# Side-chain swaps in an antibody Fv against segregation/condensation protein A

Target, segregation/condensation protein A from Eubacteriales: MDYFKINKYSSIEENILYISKNIIELLKGSEKEFGKIVELYEKKFFTEMSVNIETSIYLAILFLFGIGKIDIENKKIKLVVE

Starting Fv: VH: QVQLVQSGAEVKKPGASVKVSCKASGYTFTRAFIHWVRQAPGQGLEWMGYIRVVDGKTNYHQNFKDRVTMTRDTSISTAYMELSRLRSDDTAVYYCARTLSTEFGIEYPDPWGQGTTVTVSS VL: DIVMSQSPSSLSASVGDRVTITCKSSQSKRNERVAGRLLAWYQQKPGKSPKLLIYWVSNRYSGVPDRFSGSGSGTDFTLTISSLQPEDFATYYCQQGGFRLTFGQGTKLEIK

Structure prediction before any mutation:
């Protein structure tokens, strides 16, 4: 069964991949907690922040974590160095 | 179709170990987490931990962290959960469940394996 | 870690009744509030693995009858069955998590 249609009000597919690239950019300097990532995302990419966009940032972090691009330890989110 | 097929029922004595397998098919195994969840008779669902399949990184619930080991073999799309130093209160049905990580996001275990009954009796 | 508290722990009802089950999260920090927007409800019948009913608080999973609905926000969530059917007698779990799965302790729904 396919969960990608949960957010029927937006193209989650496009938003998640786009947001993931932006999150990687934010993490290049240092590890950060979720709240800081949301704060910097608003400032750098000038996105009208909403419940849907904040949730999409969280989903993008889960996506990046699942494919091994980031690690999460002690609430800190960091890029995996290969 | 997507499915998780678990190894068969086990009967163990206290102090032994058990290793349950969970074979995945119908999806890209490395794009997922495999969770292990157990359920004692008449009790609720108890999350034990997950393994991130792509690199084998694990996260264990505090109650199991010193007795559980979760592994996987990507060449045969199979995850394993080993629980050591078994006690009678480890008697339960042990489920594996997938959370698929895609560009669409996932949070919900689906599918679940059929369950593996482990009985620990003295 | 988040603790999910379900209420009631068991419930007796008749076919045709409206049934309400609640689930409360122990924390409301930003990341836990976002994870709460991903709250799910499961149905489990004896000898079977859990089945997803509701995801993202209020969205019915494919094939789930219209009589099941979910609502809530913040830390308080509700599953409602508007007209109970014989096949709805089961145990219901809420689940909230991102990387770690947190289940409520369950609500057993029995025929009166």

The site centered on a target helix bearing Tyr58, Leu59, Leu62, Phe63, Phe65 and Gly66. Phe34 and Glu54 lay toward one end of this hydrophobic surface, and Asp71, Glu73 and Lys75 followed the helix in a strand and loop.

Binder residues are marked HC (heavy chain) or LC (light chain) and numbered sequentially along each chain; unmarked residues are the target's. All structures and outcomes were computed, and none was tested by experiment. Each design was compared with the baseline, the best design up to that point.

## HC S101F

HC Ser101, in CDR-H3, only grazed Leu62, Phe63 and Gly66. With phenylalanine there, the complex was predicted to be about as stable as before, and the swap was set aside. The ring rested on Leu62 and Gly66, but LC contacts with Phe34 and Val51 disappeared, perhaps offsetting the gain.

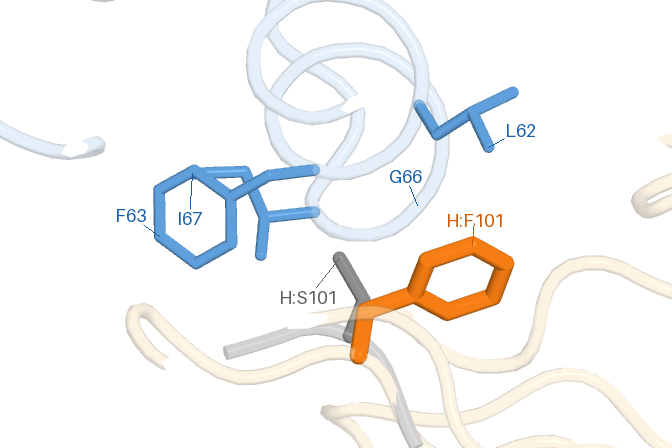
HC S101F, with the old side chain gray, the new one orange, and target Leu62, Phe63, Gly66 and Ile67 blue. In every panel, a dashed line is a polar contact in that particular model; the discussion ignores those that don't recur across predictions.

## HC E107Y

HC Glu107, in CDR-H3, lay against Leu62. The tyrosine design was predicted to bind more tightly and became the baseline. Its ring reached Leu59 as well as Leu62, and probably suited these leucines better than a carboxylate, which is costly to withdraw from water.

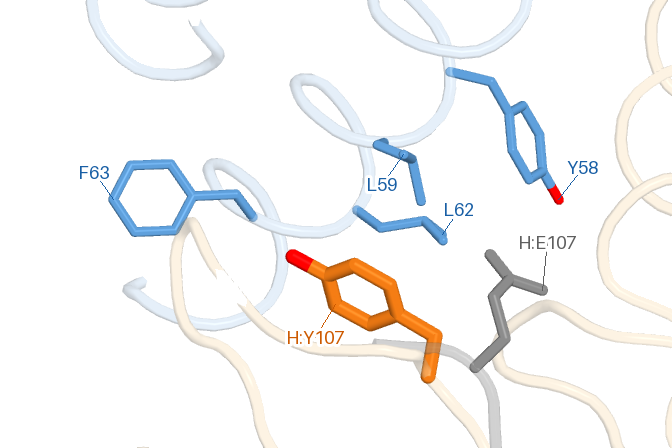
HC E107Y beside target Tyr58, Leu59, Leu62 and Phe63.

## HC F104R

HC Phe104, in CDR-H3, had no lasting contact with the target. The arginine variant was expected to associate about as readily as the baseline and was not kept. Arginine met Glu13 without forming a salt bridge, while LC Arg37 left Val51, apparently an even trade.

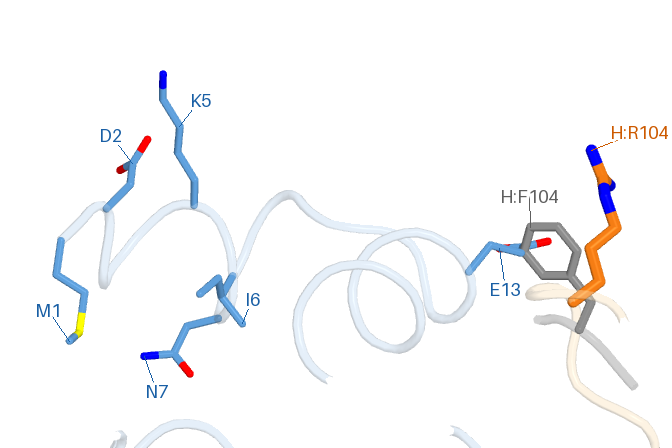
HC F104R with target Met1, Asp2, Lys5, Ile6, Asn7 and Glu13.

## LC G98V

LC Gly98, in CDR-L3, brushed Tyr58 and Leu62. According to the prediction, the valine design bound far worse, and it was dropped. It could not be placed reliably on the target. Valine branches close to the backbone and may have crowded the helix or distorted the loop.

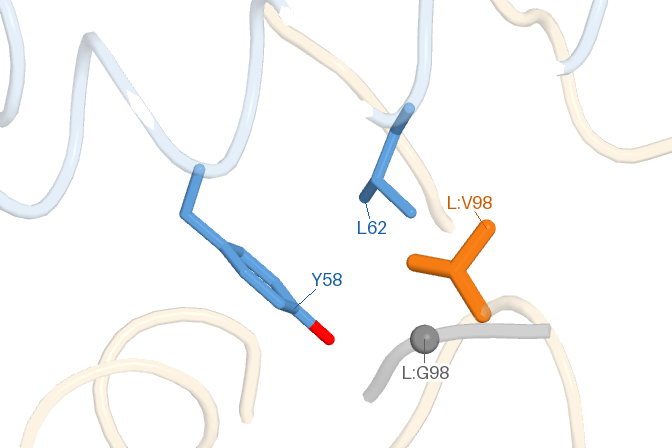
LC G98V beside target Tyr58 and Leu62.

## HC R31G

HC Arg31, in CDR-H1, made only glancing contact with Phe63. Glycine pushed predicted binding downward, so arginine stayed. Glycine made no steady contact, HC Lys57 stopped packing against Asp71, and HC Glu103 left Leu17 and Phe63. These remote losses suggested that the arginine helped position neighboring loops.

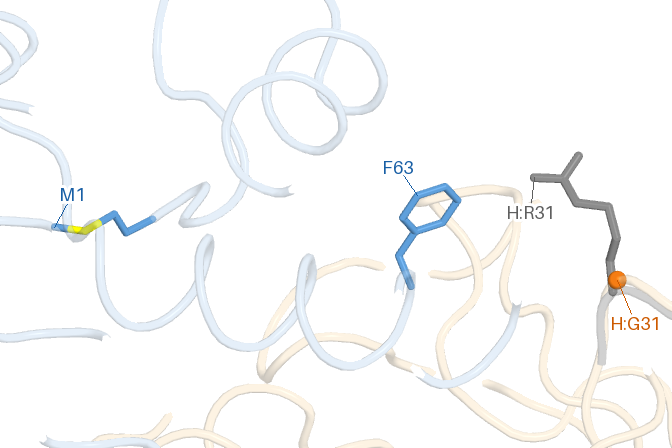
HC R31G with target Met1 and Phe63.

## LC R37D

LC Arg37, in CDR-L1, touched Val51, formed a salt bridge with Glu54 and hydrogen-bonded to Thr55. With aspartate, the modelled complex was about as stable as before, and the baseline stood. Aspartate gave up Val51 and Glu54 but packed against Thr55 and kept a hydrogen bond to it. The salt bridge therefore seemed dispensable.

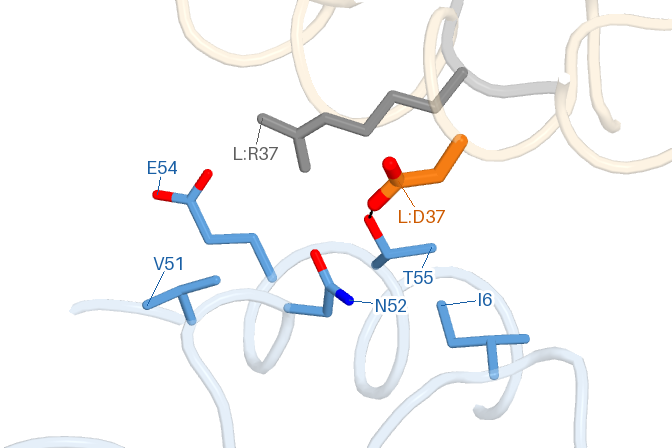
LC R37D near target Val51, Asn52, Glu54 and Thr55.

## HC Y107L

HC Tyr107 spanned Leu59 and Leu62. The leucine design was predicted to bind more loosely, and tyrosine was retained. Leucine reached only Leu62, and new contacts elsewhere with Phe65 and Val38 did not compensate. Hydrophobicity alone appeared insufficient without the ring's reach.

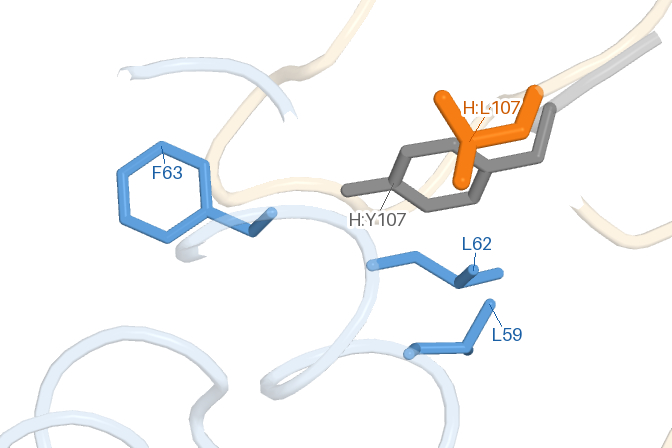
HC Y107L beside target Leu59, Leu62 and Phe63.

## HC Y107F + LC F99D

HC Tyr107 covered Leu59 and Leu62, while LC Phe99, in CDR-L3, lay on Leu62 and Phe65. The double variant was expected to associate far less readily and was discarded. No dependable bound arrangement emerged. A charge placed against hydrophobic residues seemed a likelier cause than a missing hydroxyl, although neither swap was tested alone.

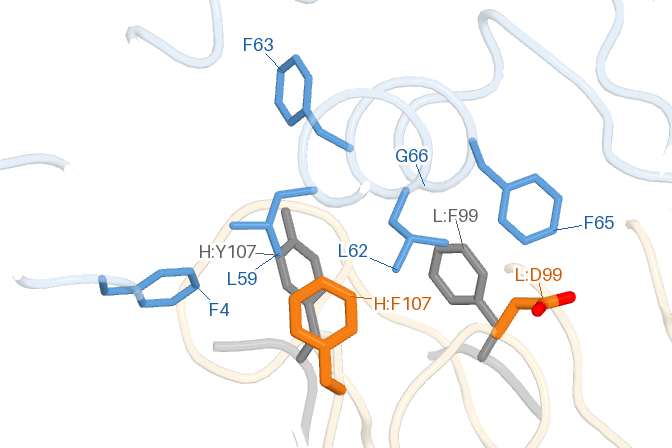
HC Y107F + LC F99D with target Leu59, Leu62, Phe63 and Phe65.

## LC L38D

LC Leu38, in CDR-L1, sat against Tyr58 and Leu59. In the prediction, the aspartate design bound worse than the baseline, which was kept. Aspartate still touched Tyr58, and both it and the LC Gly98 backbone hydrogen-bonded to that residue. However, it lost Leu59, and its loop lost contacts with Phe34 and Val51. The new bonds probably did not repay the lost packing.

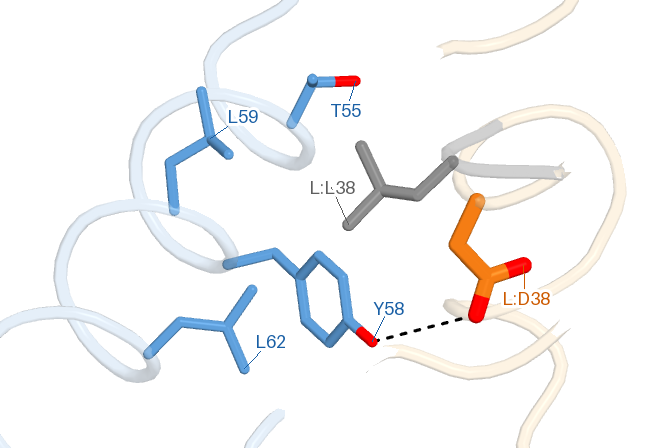
LC L38D near target Thr55, Tyr58, Leu59 and Leu62.

## HC R52S

HC Arg52, in CDR-H2, hydrogen-bonded to the backbone of Phe65 and Ile70, leaned on Phe65 and Gly66, and formed a salt bridge with Asp71. Serine sent predicted binding sharply downward and was rejected. The design had no trustworthy placement on the target, presumably because a short, neutral side chain could not replace that network.

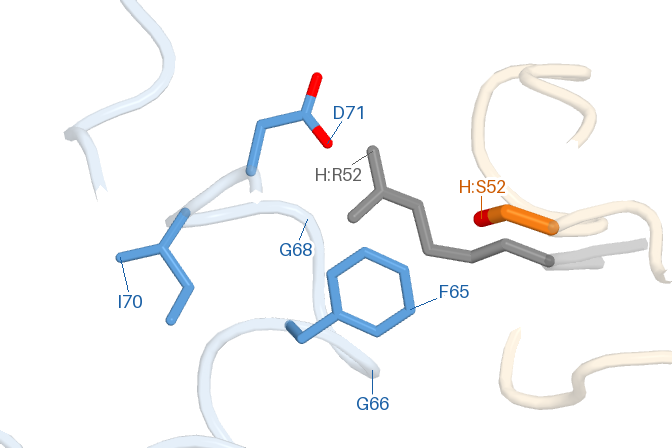
HC R52S with target Phe65, Gly66, Gly68, Ile70 and Asp71.

## HC F33L

HC Phe33, in CDR-H1, rested on Phe65 and Gly66. With leucine, the complex was computed to be more stable, and this design became the baseline. Leucine touched only Phe65, while HC Glu103 left Phe63 and LC Trp56 left Leu59. The contacts did not explain the improvement.

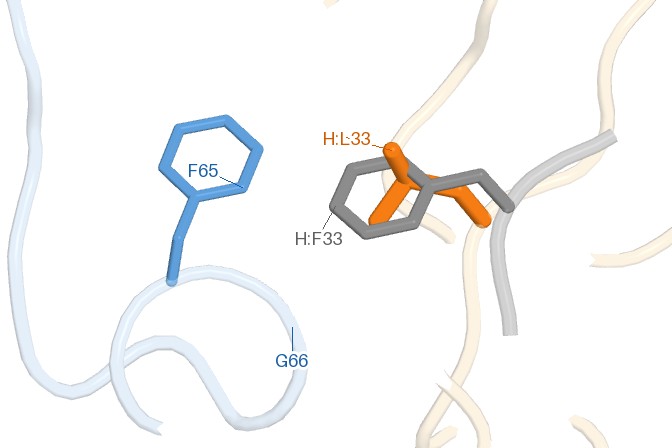
HC F33L beside target Phe65 and Gly66.

## LC R30H + LC G98R

LC Arg30, in CDR-L1, lay against Phe34 and formed a salt bridge with Glu54; LC Gly98 skimmed Tyr58 and Leu62. The design was predicted to bind more loosely and was not kept. Histidine merely grazed Gly35, LC Arg98 met Leu62, and LC Arg33 took over Glu54. Either swap could have caused the decline. Unlike LC Val98, the arginine allowed a defined complex, perhaps because it is flexible and unbranched near the backbone.

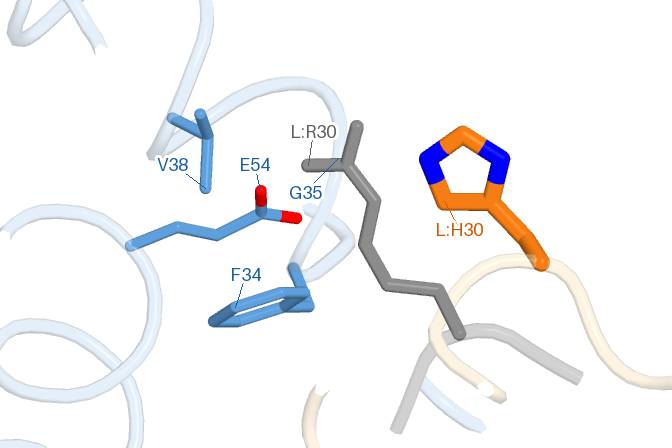
LC R30H with target Phe34, Gly35, Val38 and Glu54.

## HC S101F + LC F99L

HC Ser101 now had no steady contact, while LC Phe99 touched Leu62, Phe65 and Ile72. According to the prediction, this design bound better, and both swaps entered the baseline. HC Phe101 covered Leu62, Phe63 and Gly66, LC Leu99 kept Leu62 and Phe65, and LC Trp56 regained Leu59. LC Arg33 replaced LC Arg30 in bridging to Glu54, and LC Arg37 lost its hydrogen bond to Thr55.

HC S101F alone had been neutral on an earlier baseline, so the gain could have come from the leucine, the pairing or the changed surroundings.

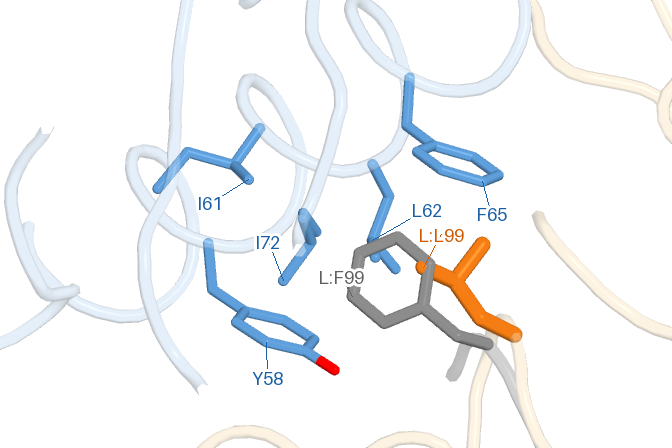
LC F99L near target Tyr58, Ile61, Leu62, Phe65 and Ile72.

## HC F104S

HC Phe104 lightly touched Asn7 and Ile16 in this baseline. Serine left predicted binding about where it was and was not adopted. It made no lasting contact; elsewhere, HC Arg52 touched Gly66 and HC Asp55 approached the like-charged Asp71. As with arginine earlier, the result suggested that this position contributed little.

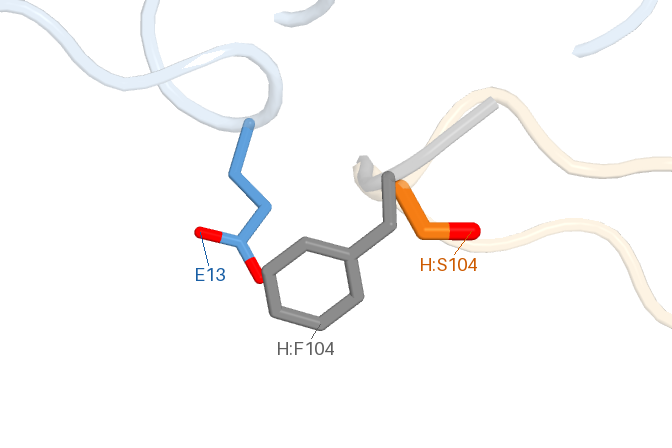
HC F104S with target Glu13.

## LC A35S

LC Ala35, in CDR-L1, lay against Tyr58. With serine, the modelled complex was about as stable as before, and alanine stayed. Serine made the same contact, so the added hydroxyl seemed neither useful nor obstructive.

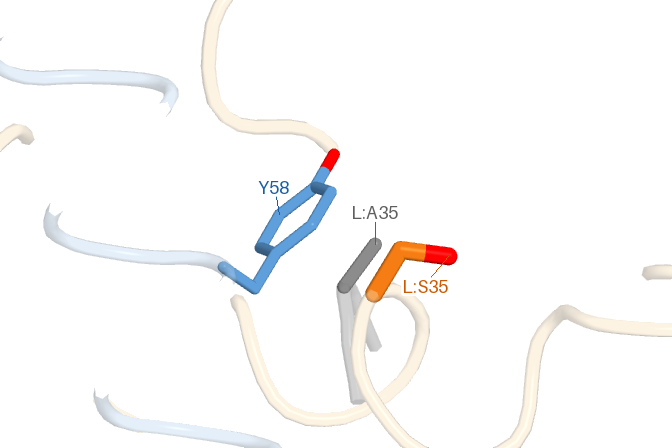
LC A35S beside target Tyr58.

## LC R33I + LC L38D

LC Arg33, in CDR-L1, formed a salt bridge with Glu54, and LC Leu38 now touched only Tyr58. The design was predicted to bind much like the baseline, which remained in place. Both new residues packed against Tyr58, and aspartate also hydrogen-bonded to it. Isoleucine may have offset the earlier cost of aspartate, or that cost may have shrunk with no Leu59 contact to lose.

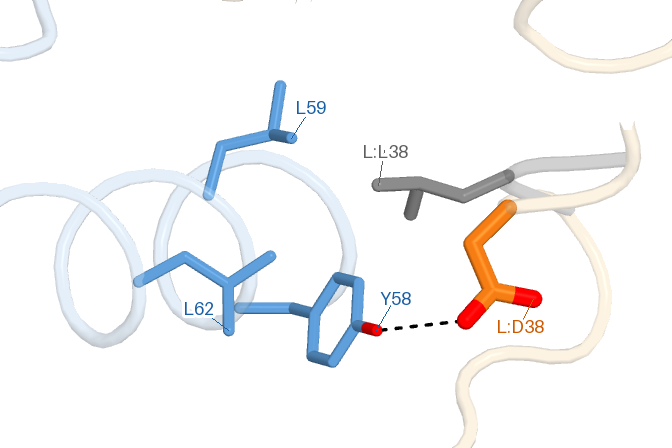
LC L38D with target Tyr58, Leu59 and Leu62.

## HC E103R + LC L99I

HC Glu103, in CDR-H3, rested on Leu17, and LC Leu99 on Leu62 and Phe65. The variant was expected to associate about as readily as the baseline and was set aside. Isoleucine preserved the leucine's contacts. Arginine formed a salt bridge with Glu13, while LC Arg33 lost its bridge to Glu54, possibly canceling any benefit.

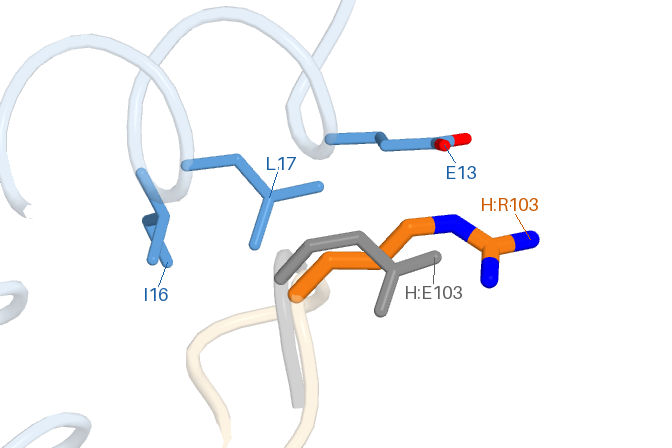
HC E103R near target Glu13, Ile16 and Leu17.

## LC K29D

LC Lys29, in CDR-L1, sat close to the like-charged Lys75. Aspartate pushed predicted binding upward and entered the baseline. It formed a salt bridge with Lys75, probably turning repulsion into attraction. Next to it, LC Arg30 settled against Phe34 and Val38 and reclaimed Glu54 from LC Arg33.

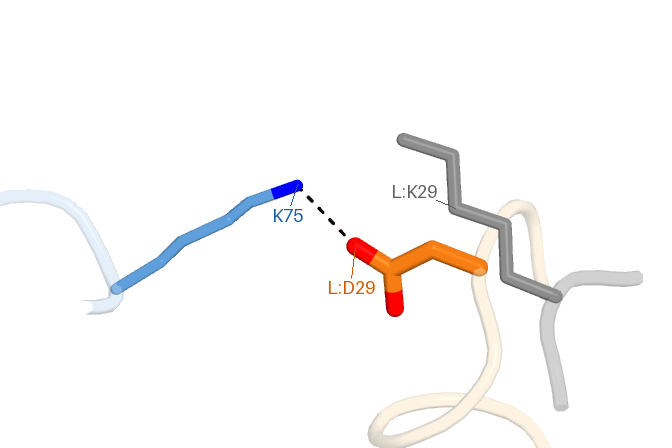
LC K29D beside target Lys75.

## HC F33L + HC S101F + HC E107Y + LC K29D + LC F99L

The best design carried these swaps. It was predicted to bind far better than the start, and its interface was modelled with confidence.

Its sequence: VH: QVQLVQSGAEVKKPGASVKVSCKASGYTFTRALIHWVRQAPGQGLEWMGYIRVVDGKTNYHQNFKDRVTMTRDTSISTAYMELSRLRSDDTAVYYCARTLFTEFGIYYPDPWGQGTTVTVSS VL: DIVMSQSPSSLSASVGDRVTITCKSSQSDRNERVAGRLLAWYQQKPGKSPKLLIYWVSNRYSGVPDRFSGSGSGTDFTLTISSLQPEDFATYYCQQGGLRLTFGQGTKLEIK

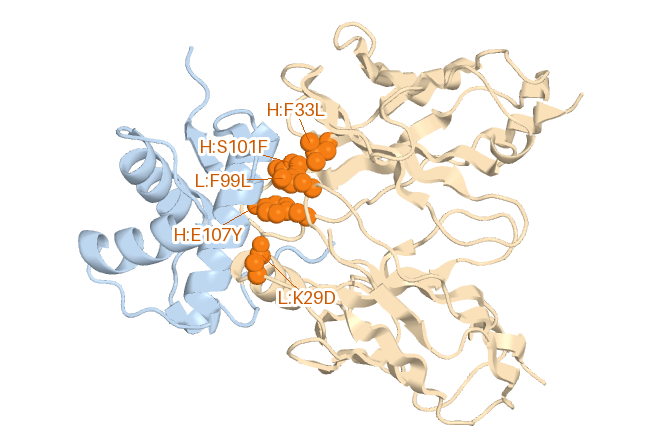
The whole final complex, with the target pale blue, the binder pale orange and side chains that differ from the start as orange spheres.

## What the target asked of a binder

The predictions favored uncharged, largely hydrophobic cover for the central helix: HC Tyr107 across Leu59, Leu62 and Phe63, LC Leu38 on Tyr58 and Leu59, and a nonpolar residue at LC 99 on Leu62 and Phe65. Preferred size depended on position, since tyrosine beat leucine at HC 107 while leucine beat phenylalanine at HC 33. HC Phe101 was part of a gain only alongside LC Leu99.

Around that surface, they favored matched charges, especially HC Arg52 against the target backbone and Asp71, and LC Asp29 opposite Lys75. LC Arg30 also paired with Glu54 in the best design, though its contribution was never isolated. Not every salt bridge counted: LC 37 tolerated charge reversal. HC 104 and LC 35 were likewise indifferent to the swaps tried.

The predictions argued against trimming HC Arg52 or HC Arg31, placing valine at LC 98, and leaving a positive charge beside Lys75. They also advised caution with carboxylates facing the hydrophobic helix, where even a new hydrogen bond did not reliably make up for lost packing.